An aspartate on an exposed strand sat in the middle of the site, held by arginines from a 120-residue nanobody. It belonged to the target, an intracellular proteinase inhibitor BsuPI domain-containing protein from Bacteroidota. All structures and binding changes described here were computed, not measured in the lab.

Target sequence: MLLFSSYTVTAQRGYTEFETEDNMMVMYRWQRATFFKKDSDAVLNLRVTNQNETAVNWTYIVGFYEKGILVYQSEKNQLCFKPGQTRRGGLAGLRFSLEGMKQEDTEKEGFAWDFVTFDVEEVDSCN

Starting nanobody: DVQLVESGGGLVQAGGSLGLSCAASGTISSINVMGWYRQAPGKQREMVATSTSNGYATYADSAKGRFTISRDNAKNTVYLQMNSLKPEDTAVYYCNYRELLPGGRRIQYWGQGTQVTVSS

Computed backbone of the complex, before any changes:
């Protein structure tokens, strides 16, 4: 039955497909900031793959919403991806949290996250 | 399903103004984001402005101060007022609708686009 979900293999470590737009495949998961402390803040972790045949600059802003009201907005970030490159983790700028927001808050009706900005620009190379 | 109908595009002289509208119909979530993206010939599509159903607006740097997004939720319609238009604003403008869903699935729809041409 796992053959019905090819992303199960590629979605290693509990990532869920969010979307693929402009050939940028975005996977996400929620984790606690401190694994063994249940009261630590929730962190959105992104795993992003450039499926374009070219290098791209990806410009993004992440937002968290409660009942349609923006309660968190990240800095504007830009990352360059080589063709086929996957990036993840805090050093890449792909971890996001709002102080005081816990894992259970991300599960409440009315909570959502989305990109406020998602722009892809083809470039010659990532230098 | 959601259907989007854009209108208001056309030809305008540099320095002029133009208003776009996009009406959404079908099964509309009460918590959504509608917005405008544009694509010029030979360029990739870029965000211009978005508005949440609660009226929070976000603008691209190129639009800030010149463009204003607004919504009429009773009509499920989003508007883009474009002032001080420049030739580089020439593009096909696309309406976008997204639902804000916790924990997963994002439902997204695009309009067919409306041409805006700014002559020098």
């Amino acid at each position: 039955m796992l053959l019905f979900s090819s992303y199960t293999v590629t979605a290693q470590r509990g990532y869920t497909e969010f979307e693929t737009e402009d050939n940028m495949m975005v996977m996400y998961r929620w984790q606690r900031a401190t694994f063994f402390k249940k009261d630590s803040d929730a962190v959105l972790n992104l795993r992003v793959t450039n499926q374009n045949e070219t290098a791209v600059n990806w410009t993004y802003i992440v937002g968290f919403y409660e009942k349609g009201i923006l309660v968190y907005q990240s800095e504007k970030n830009q990352l360059c991806f080589k063709p086929g490159q996957t990036r993840r983790g805090g050093l890449a700028g792909l971890r996001f949290s709002l102080e005081g927001m816990k894992q259970e808050d991300t599960e409440k009706e009315g909570f959502a996250w989305d990109f406020v900005t998602f722009d892809v620009e083809e470039v010659d190379s990532c230098n | 399903d959601v259907q989007l109908v854009e209108s208001g595009g056309g030809l305008v002289q540099a320095g002029g103004s133009l208003g776009l509208s996009c009406a959404a119909s079908g099964t509309i979530s009460s918590i959504n984001v509608m917005g405008w993206y544009r694509q010029a010939p030979g360029k990739q599509r870029e965000m211009v402005a978005t508005s949440t159903s609660n009226g929070y607006a976000t603008y691209a740097d190129s639009a800030k101060g010149r463009f204003t997004i607004s919504r009429d939720n009773a009509k499920n319609t989003v508007y883009l007022q474009m002032n001080s238009l420049k030739p580089e604003d020439t593009a096909v403008y696309y309406c976008n609708y997204r639902e804000l869903l916790p924990g997963g699935r994002r439902i997204q729809y695009w309009g067919q686009g409306t041409q805006v041409t700014v002559s020098s």

Residues are numbered sequentially along each chain, not by an antibody scheme. The aspartate, target D114, formed salt bridges with R98 and R106 of the binder's CDR3, while CDR2 lay along target Y65 to L70. Each candidate was made from, and compared with, the best design so far, called the reference.

The first candidate carried I31N in CDR1 and L100N in CDR3. Binder I31 had grazed target K67 and G68, and L100 had packed against target Y65 and D114. When introduced into this binder, the mutations impaired predicted binding. No reliable pose emerged, so the cost of replacing greasy side chains with polar amides was only a plausible explanation.

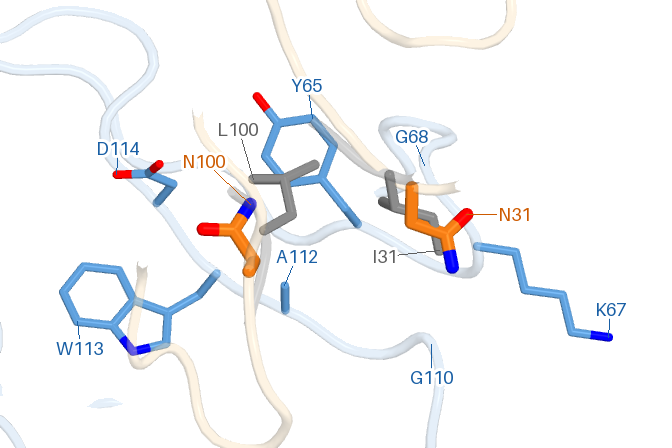
L100N and I31N near target Y65, K67, G68 and D114, with old side chains gray, new ones orange and target residues blue. Here and below, any dashes link polar atoms that lie close in one sampled model; the description keeps to bonds found in a majority of the models.

Next came S53I in CDR2 and L101F in CDR3. S53 had lacked a steady contact, and L101 had brushed target F111 and A112. Edited this way, the binder was expected to bind more strongly, and it became the reference. I53 just reached target G68, while F101 kept leucine's light contacts. Binder P102 and Q108 gained target E109 and E19, respectively, as binder T52 and N54 lost hydrogen bonds. The bulkier side chains may have resettled the loops.

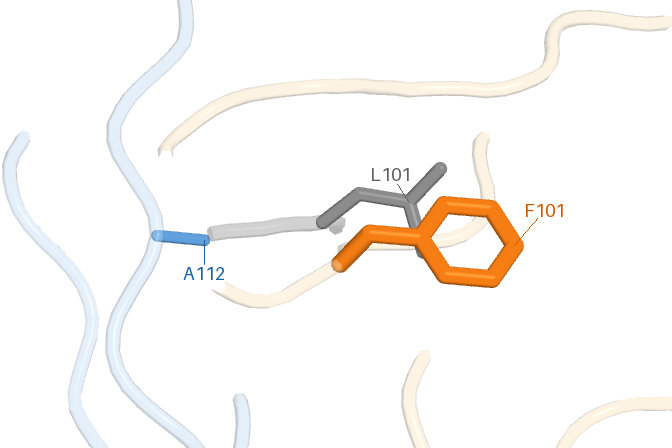
L101F beside target A112.

Y56R was then paired with F101L. Y56, in CDR2, had rested on target L70, and F101 had skimmed target F111 and A112. The modelled complex was far less tight than the reference and had no dependable pose. Both aromatic rings went together, so neither loss could be blamed alone.

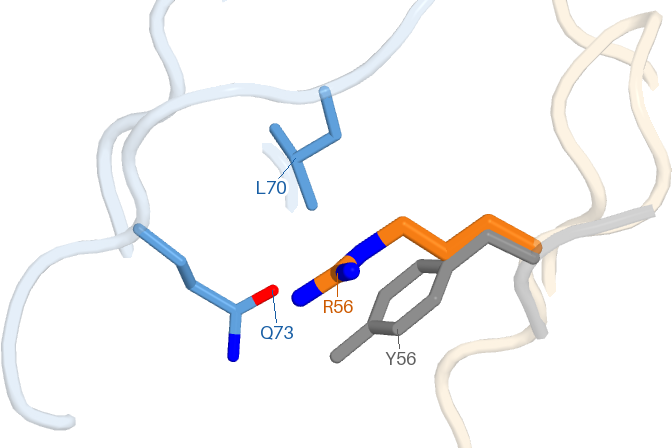
Y56R near target L70 and Q73, with the variant laid onto the earlier design's pose.

Another candidate combined N54D in CDR2 with P102T in CDR3. N54 had lightly touched target I69, and P102 had leaned on target E109. The outcome was a large gain in predicted binding, and both mutations were carried forward. T102 now packed against target A112, D54 grazed target G68 and I69, and binder R45 lost its salt bridge to target D22. Replacing the rigid proline may have let CDR3 fit the target strand better.

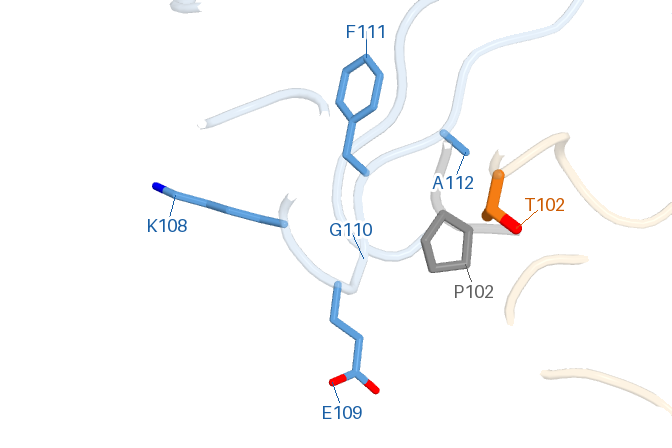
P102T beside target K108 to A112.

Y56F and R106K followed. Y56 had contacted target L70, while R106 had lain against target F18 and E19 and formed salt bridges with E19 and D114. Built from the new reference, this variant was predicted to be the weaker binder. F56 and K106 kept those partners, and K106 added a backbone hydrogen bond with target F18, so the contacts did not explain the loss.

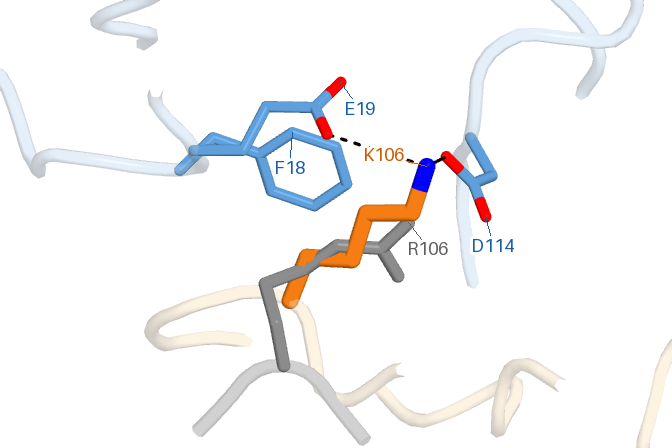
R106K among target F18, E19 and D114.

In the next candidate, D54N accompanied L100I. D54 had brushed target G68 and I69, and L100 by now sat against target Y65 and G68. Together, the mutations greatly impaired computed binding. N54 made the same faint contacts, I100 kept target Y65 but traded G68 for A112 and D114, and binder Q108 gained a hydrogen bond to target E21. Either the lost charge or isoleucine's branching near the backbone could have been responsible.

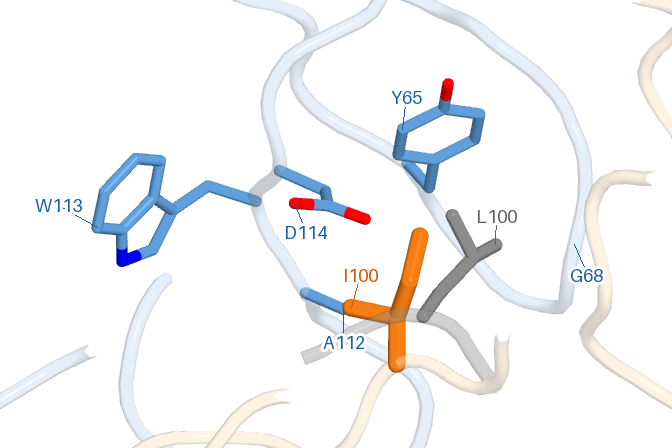
L100I among target Y65, G68, A112 and D114.

E99K and F101Y both altered CDR3. E99 had only grazed target D114. F101, in the current reference, nestled against target F18, Y28 and W113, its backbone hydrogen-bonded to W113 and D114. So mutated, the binder was expected to bind about as strongly, and the reference stayed. K99 had no steady partner, and Y101 merely brushed target F111 and A112. New links from binder G104 to target Y28 and binder R105 to target E17 may have compensated.

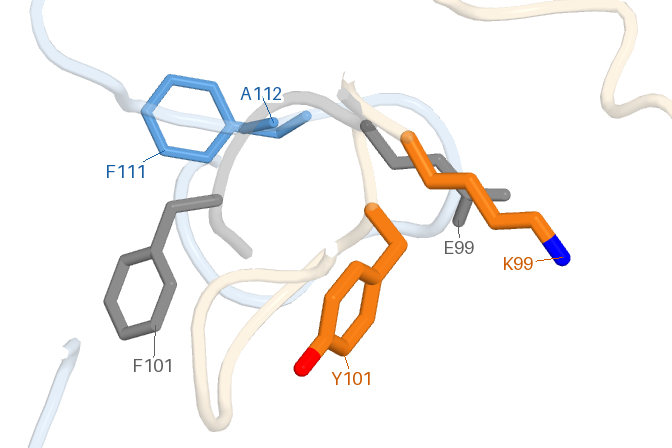
F101Y and E99K with target F111 and A112, the old binder laid onto the new pose.

Y56R was next combined with F101D, replacing the ring on target L70 and the ring against target F18, Y28 and W113. This complex was predicted to hold far less tightly than the reference. R56 still lay on L70 and hydrogen-bonded to its backbone, but D101 made no lasting contact. A small, charged side chain probably suited the aromatic patch poorly.

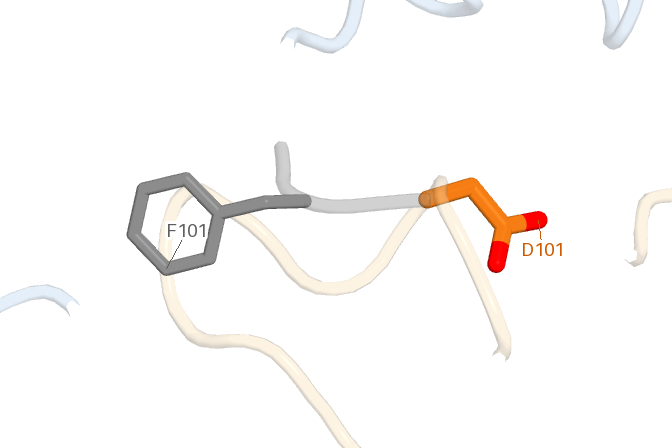
F101D, with the old binder laid onto the new pose and no target residue near enough to draw.

E99F and L100A changed neighbours in CDR3, where E99 had skimmed target D114 and L100 had pressed on target Y65 and G68. The result was a large loss of predicted binding. No pose could be trusted, though alanine may have been too short to fill leucine's place, and the added ring may have disturbed the loop.

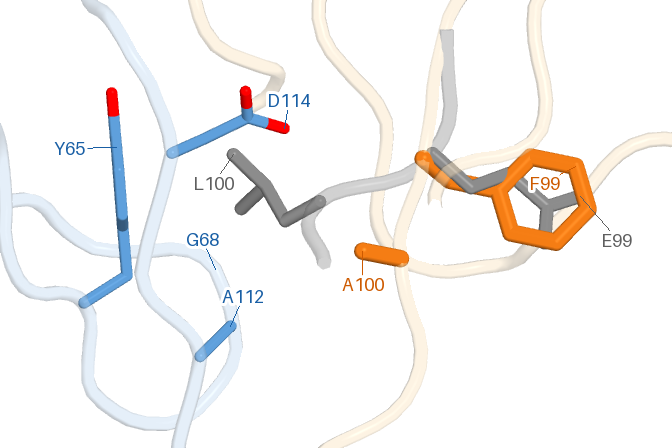
L100A and E99F near target Y65, G68 and D114, with the variant laid onto the earlier design's pose.

T58S in CDR2 came with R106T. T58 had packed against target V116, and R106 had engaged target F18, E19 and D114. This variant was modelled as much the weaker binder, and its placement was uncertain. Threonine lacks arginine's reach and charge, and serine lacks threonine's methyl group, so either mutation could have removed a useful contact.

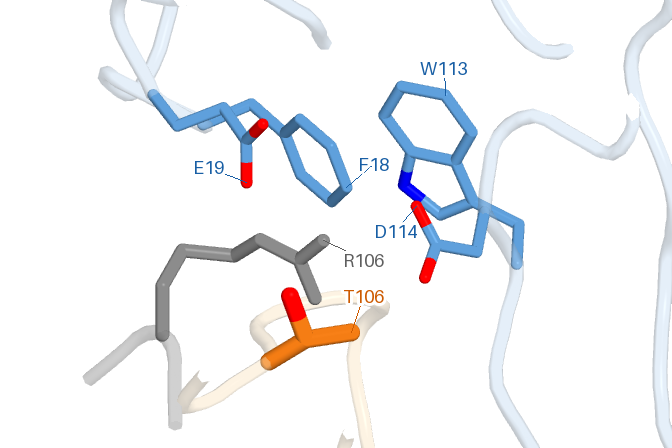
R106T near target F18, E19, W113 and D114.

I53S and F101L restored starting residues. I53 had just reached target G68, and F101 had occupied the aromatic patch. Introducing the pair sharply impaired predicted binding. S53 had no stable contact, and L101 only grazed target F111 and A112. Leucine probably could not reproduce the packing of a flat ring against other rings.

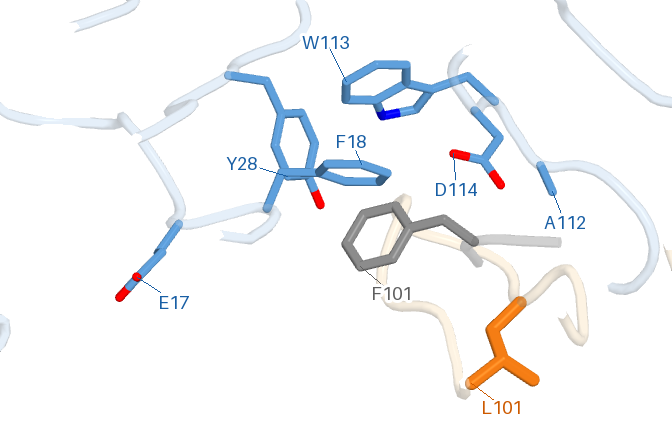
F101L near target F18, Y28 and W113.

The following candidate carried E99R and T102P. E99 had been marginally in touch with target D114, and T102 had rested on target A112. With these mutations, the binder was expected to bind far less strongly. R99 found no steady partner despite the acidic surface, and P102 returned to target E109, while binder L100 picked up A112. This fitted the idea that proline constrained CDR3 unfavorably, without isolating it.

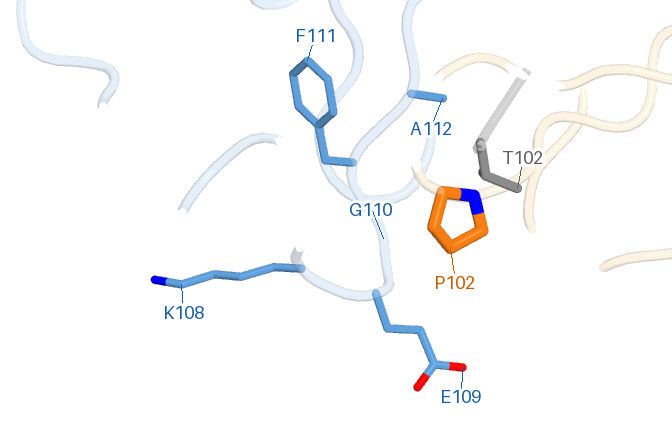
T102P beside target E109, F111 and A112.

T102M and R106K replaced the threonine on target A112 and the arginine bridging target E19 and D114. The computed complex was much less tight than the reference. M102 packed against target E107 instead, and K106 merely brushed target F18, although binder T52 regained target Y65. Lysine had kept the salt bridges earlier, so their loss here may have reflected a loop displaced by methionine.

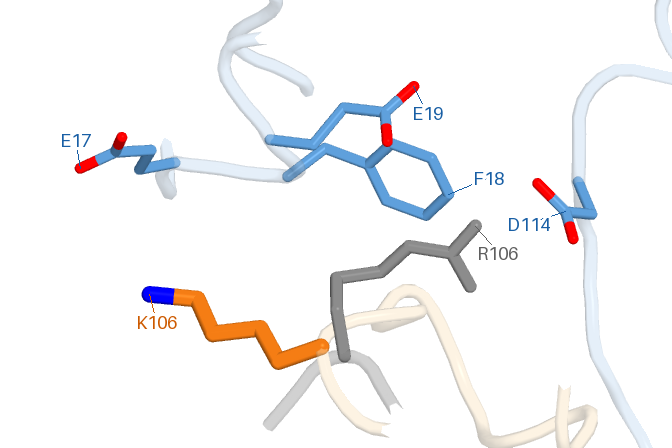
R106K near target E17, F18, E19 and D114.

F101L and T102P together changed the residues on the target's aromatic patch and A112. The outcome was a loss of predicted binding. L101 lightly touched target F111 and A112, and P102 target E109 and F111, suggesting that the loop had slipped off the patch. The loss was milder than when either mutation had come with another partner on this reference, a warning against treating paired results as single effects.

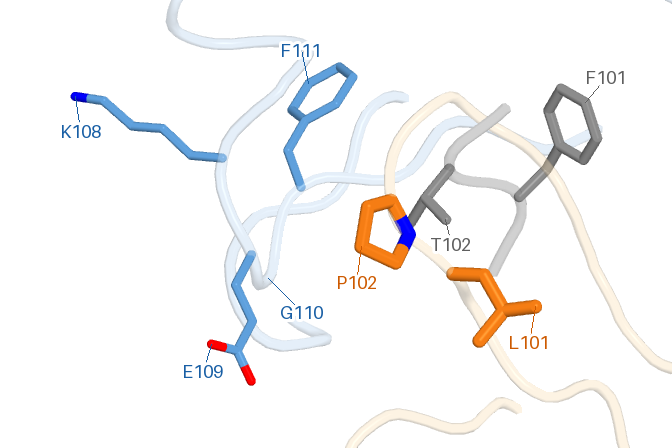
F101L and T102P near target K108 to F111, with the old binder laid onto the new pose.

D54S was tried with F101N. D54 had skimmed target G68 and I69, and F101 had lain against target F18, Y28 and W113. The variant was predicted to be the weaker binder by a wide margin. S54 kept the faint contacts, whereas N101 only grazed target F111 to W113. New contacts from binder T52, G104 and R106 apparently could not offset the lost ring packing.

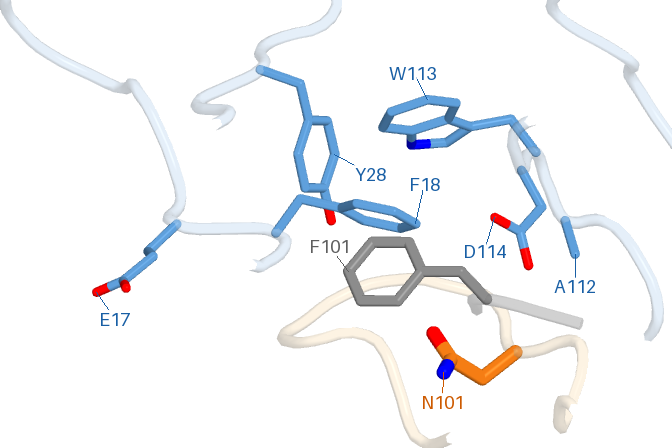
F101N near target F18, Y28, W113 and D114.

I31M in CDR1 was paired with Q108I in CDR3. I31 had brushed target G68, and Q108 target E19 and E21. When introduced, the mutations improved predicted binding, and both were kept. M31 packed against target K67, G68 and G110, while I108 had no steady contact. Binder Y56 gained a hydrogen bond to target Q73, and binder M47 lost its bond to target D119. Methionine's longer, flexible chain plausibly helped by spanning the target loops, though I108 may also have contributed.

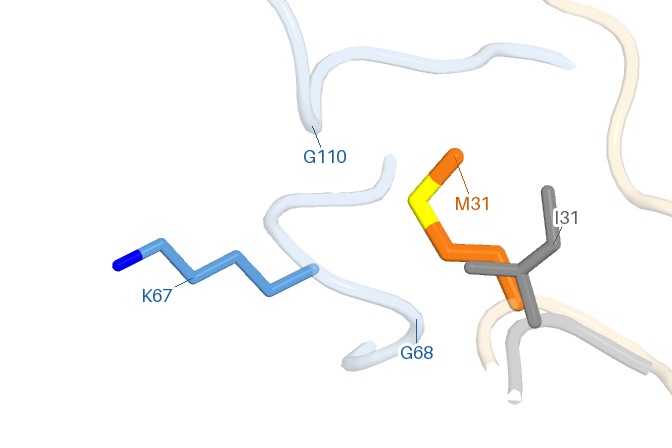
I31M beside target K67, G68 and G110.

That candidate was the best overall. It carried I31M, S53I, N54D, L101F, P102T and Q108I, and was predicted to bind far better than the start, with a confidently modelled interface.

Final nanobody: DVQLVESGGGLVQAGGSLGLSCAASGTISSMNVMGWYRQAPGKQREMVATSTIDGYATYADSAKGRFTISRDNAKNTVYLQMNSLKPEDTAVYYCNYRELFTGGRRIIYWGQGTQVTVSS

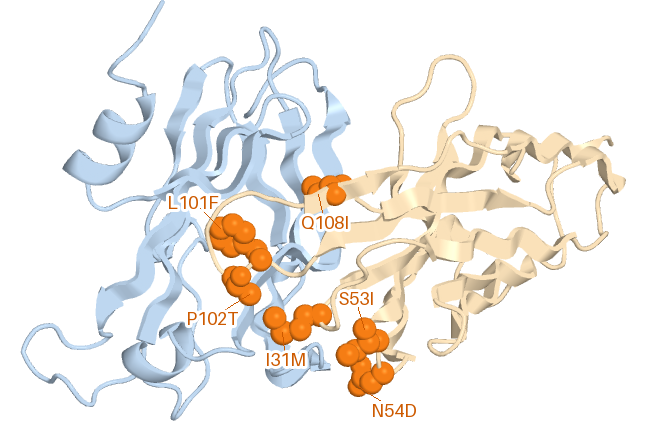
The whole final complex, with the target pale blue, the binder pale orange and side chains that differ from the start as orange spheres.

Against this target, the predictions favored a CDR3 that combined positive charge with close packing. Binder arginines at 98 and 106 met target D114, with R106 also pairing with target E19. Between them, the preferred residues were leucine at 100 against target Y65 and G68, phenylalanine at 101 against target F18, Y28 and W113, and threonine at 102 on target A112. Around this core, binder M31, I53, D54 and Y56 covered target K67 to L70, binder T58 rested on target V116, and framework D61 paired with target K76.

The predictions disfavored candidates with a non-aromatic residue at binder position 101, proline or methionine at 102, or any tested replacement of Y56, L100 or R106, even a conservative one. Extra positive charge at 99 found no partner. Because mutations always came in pairs, each of these preferences remained an inference about a single position.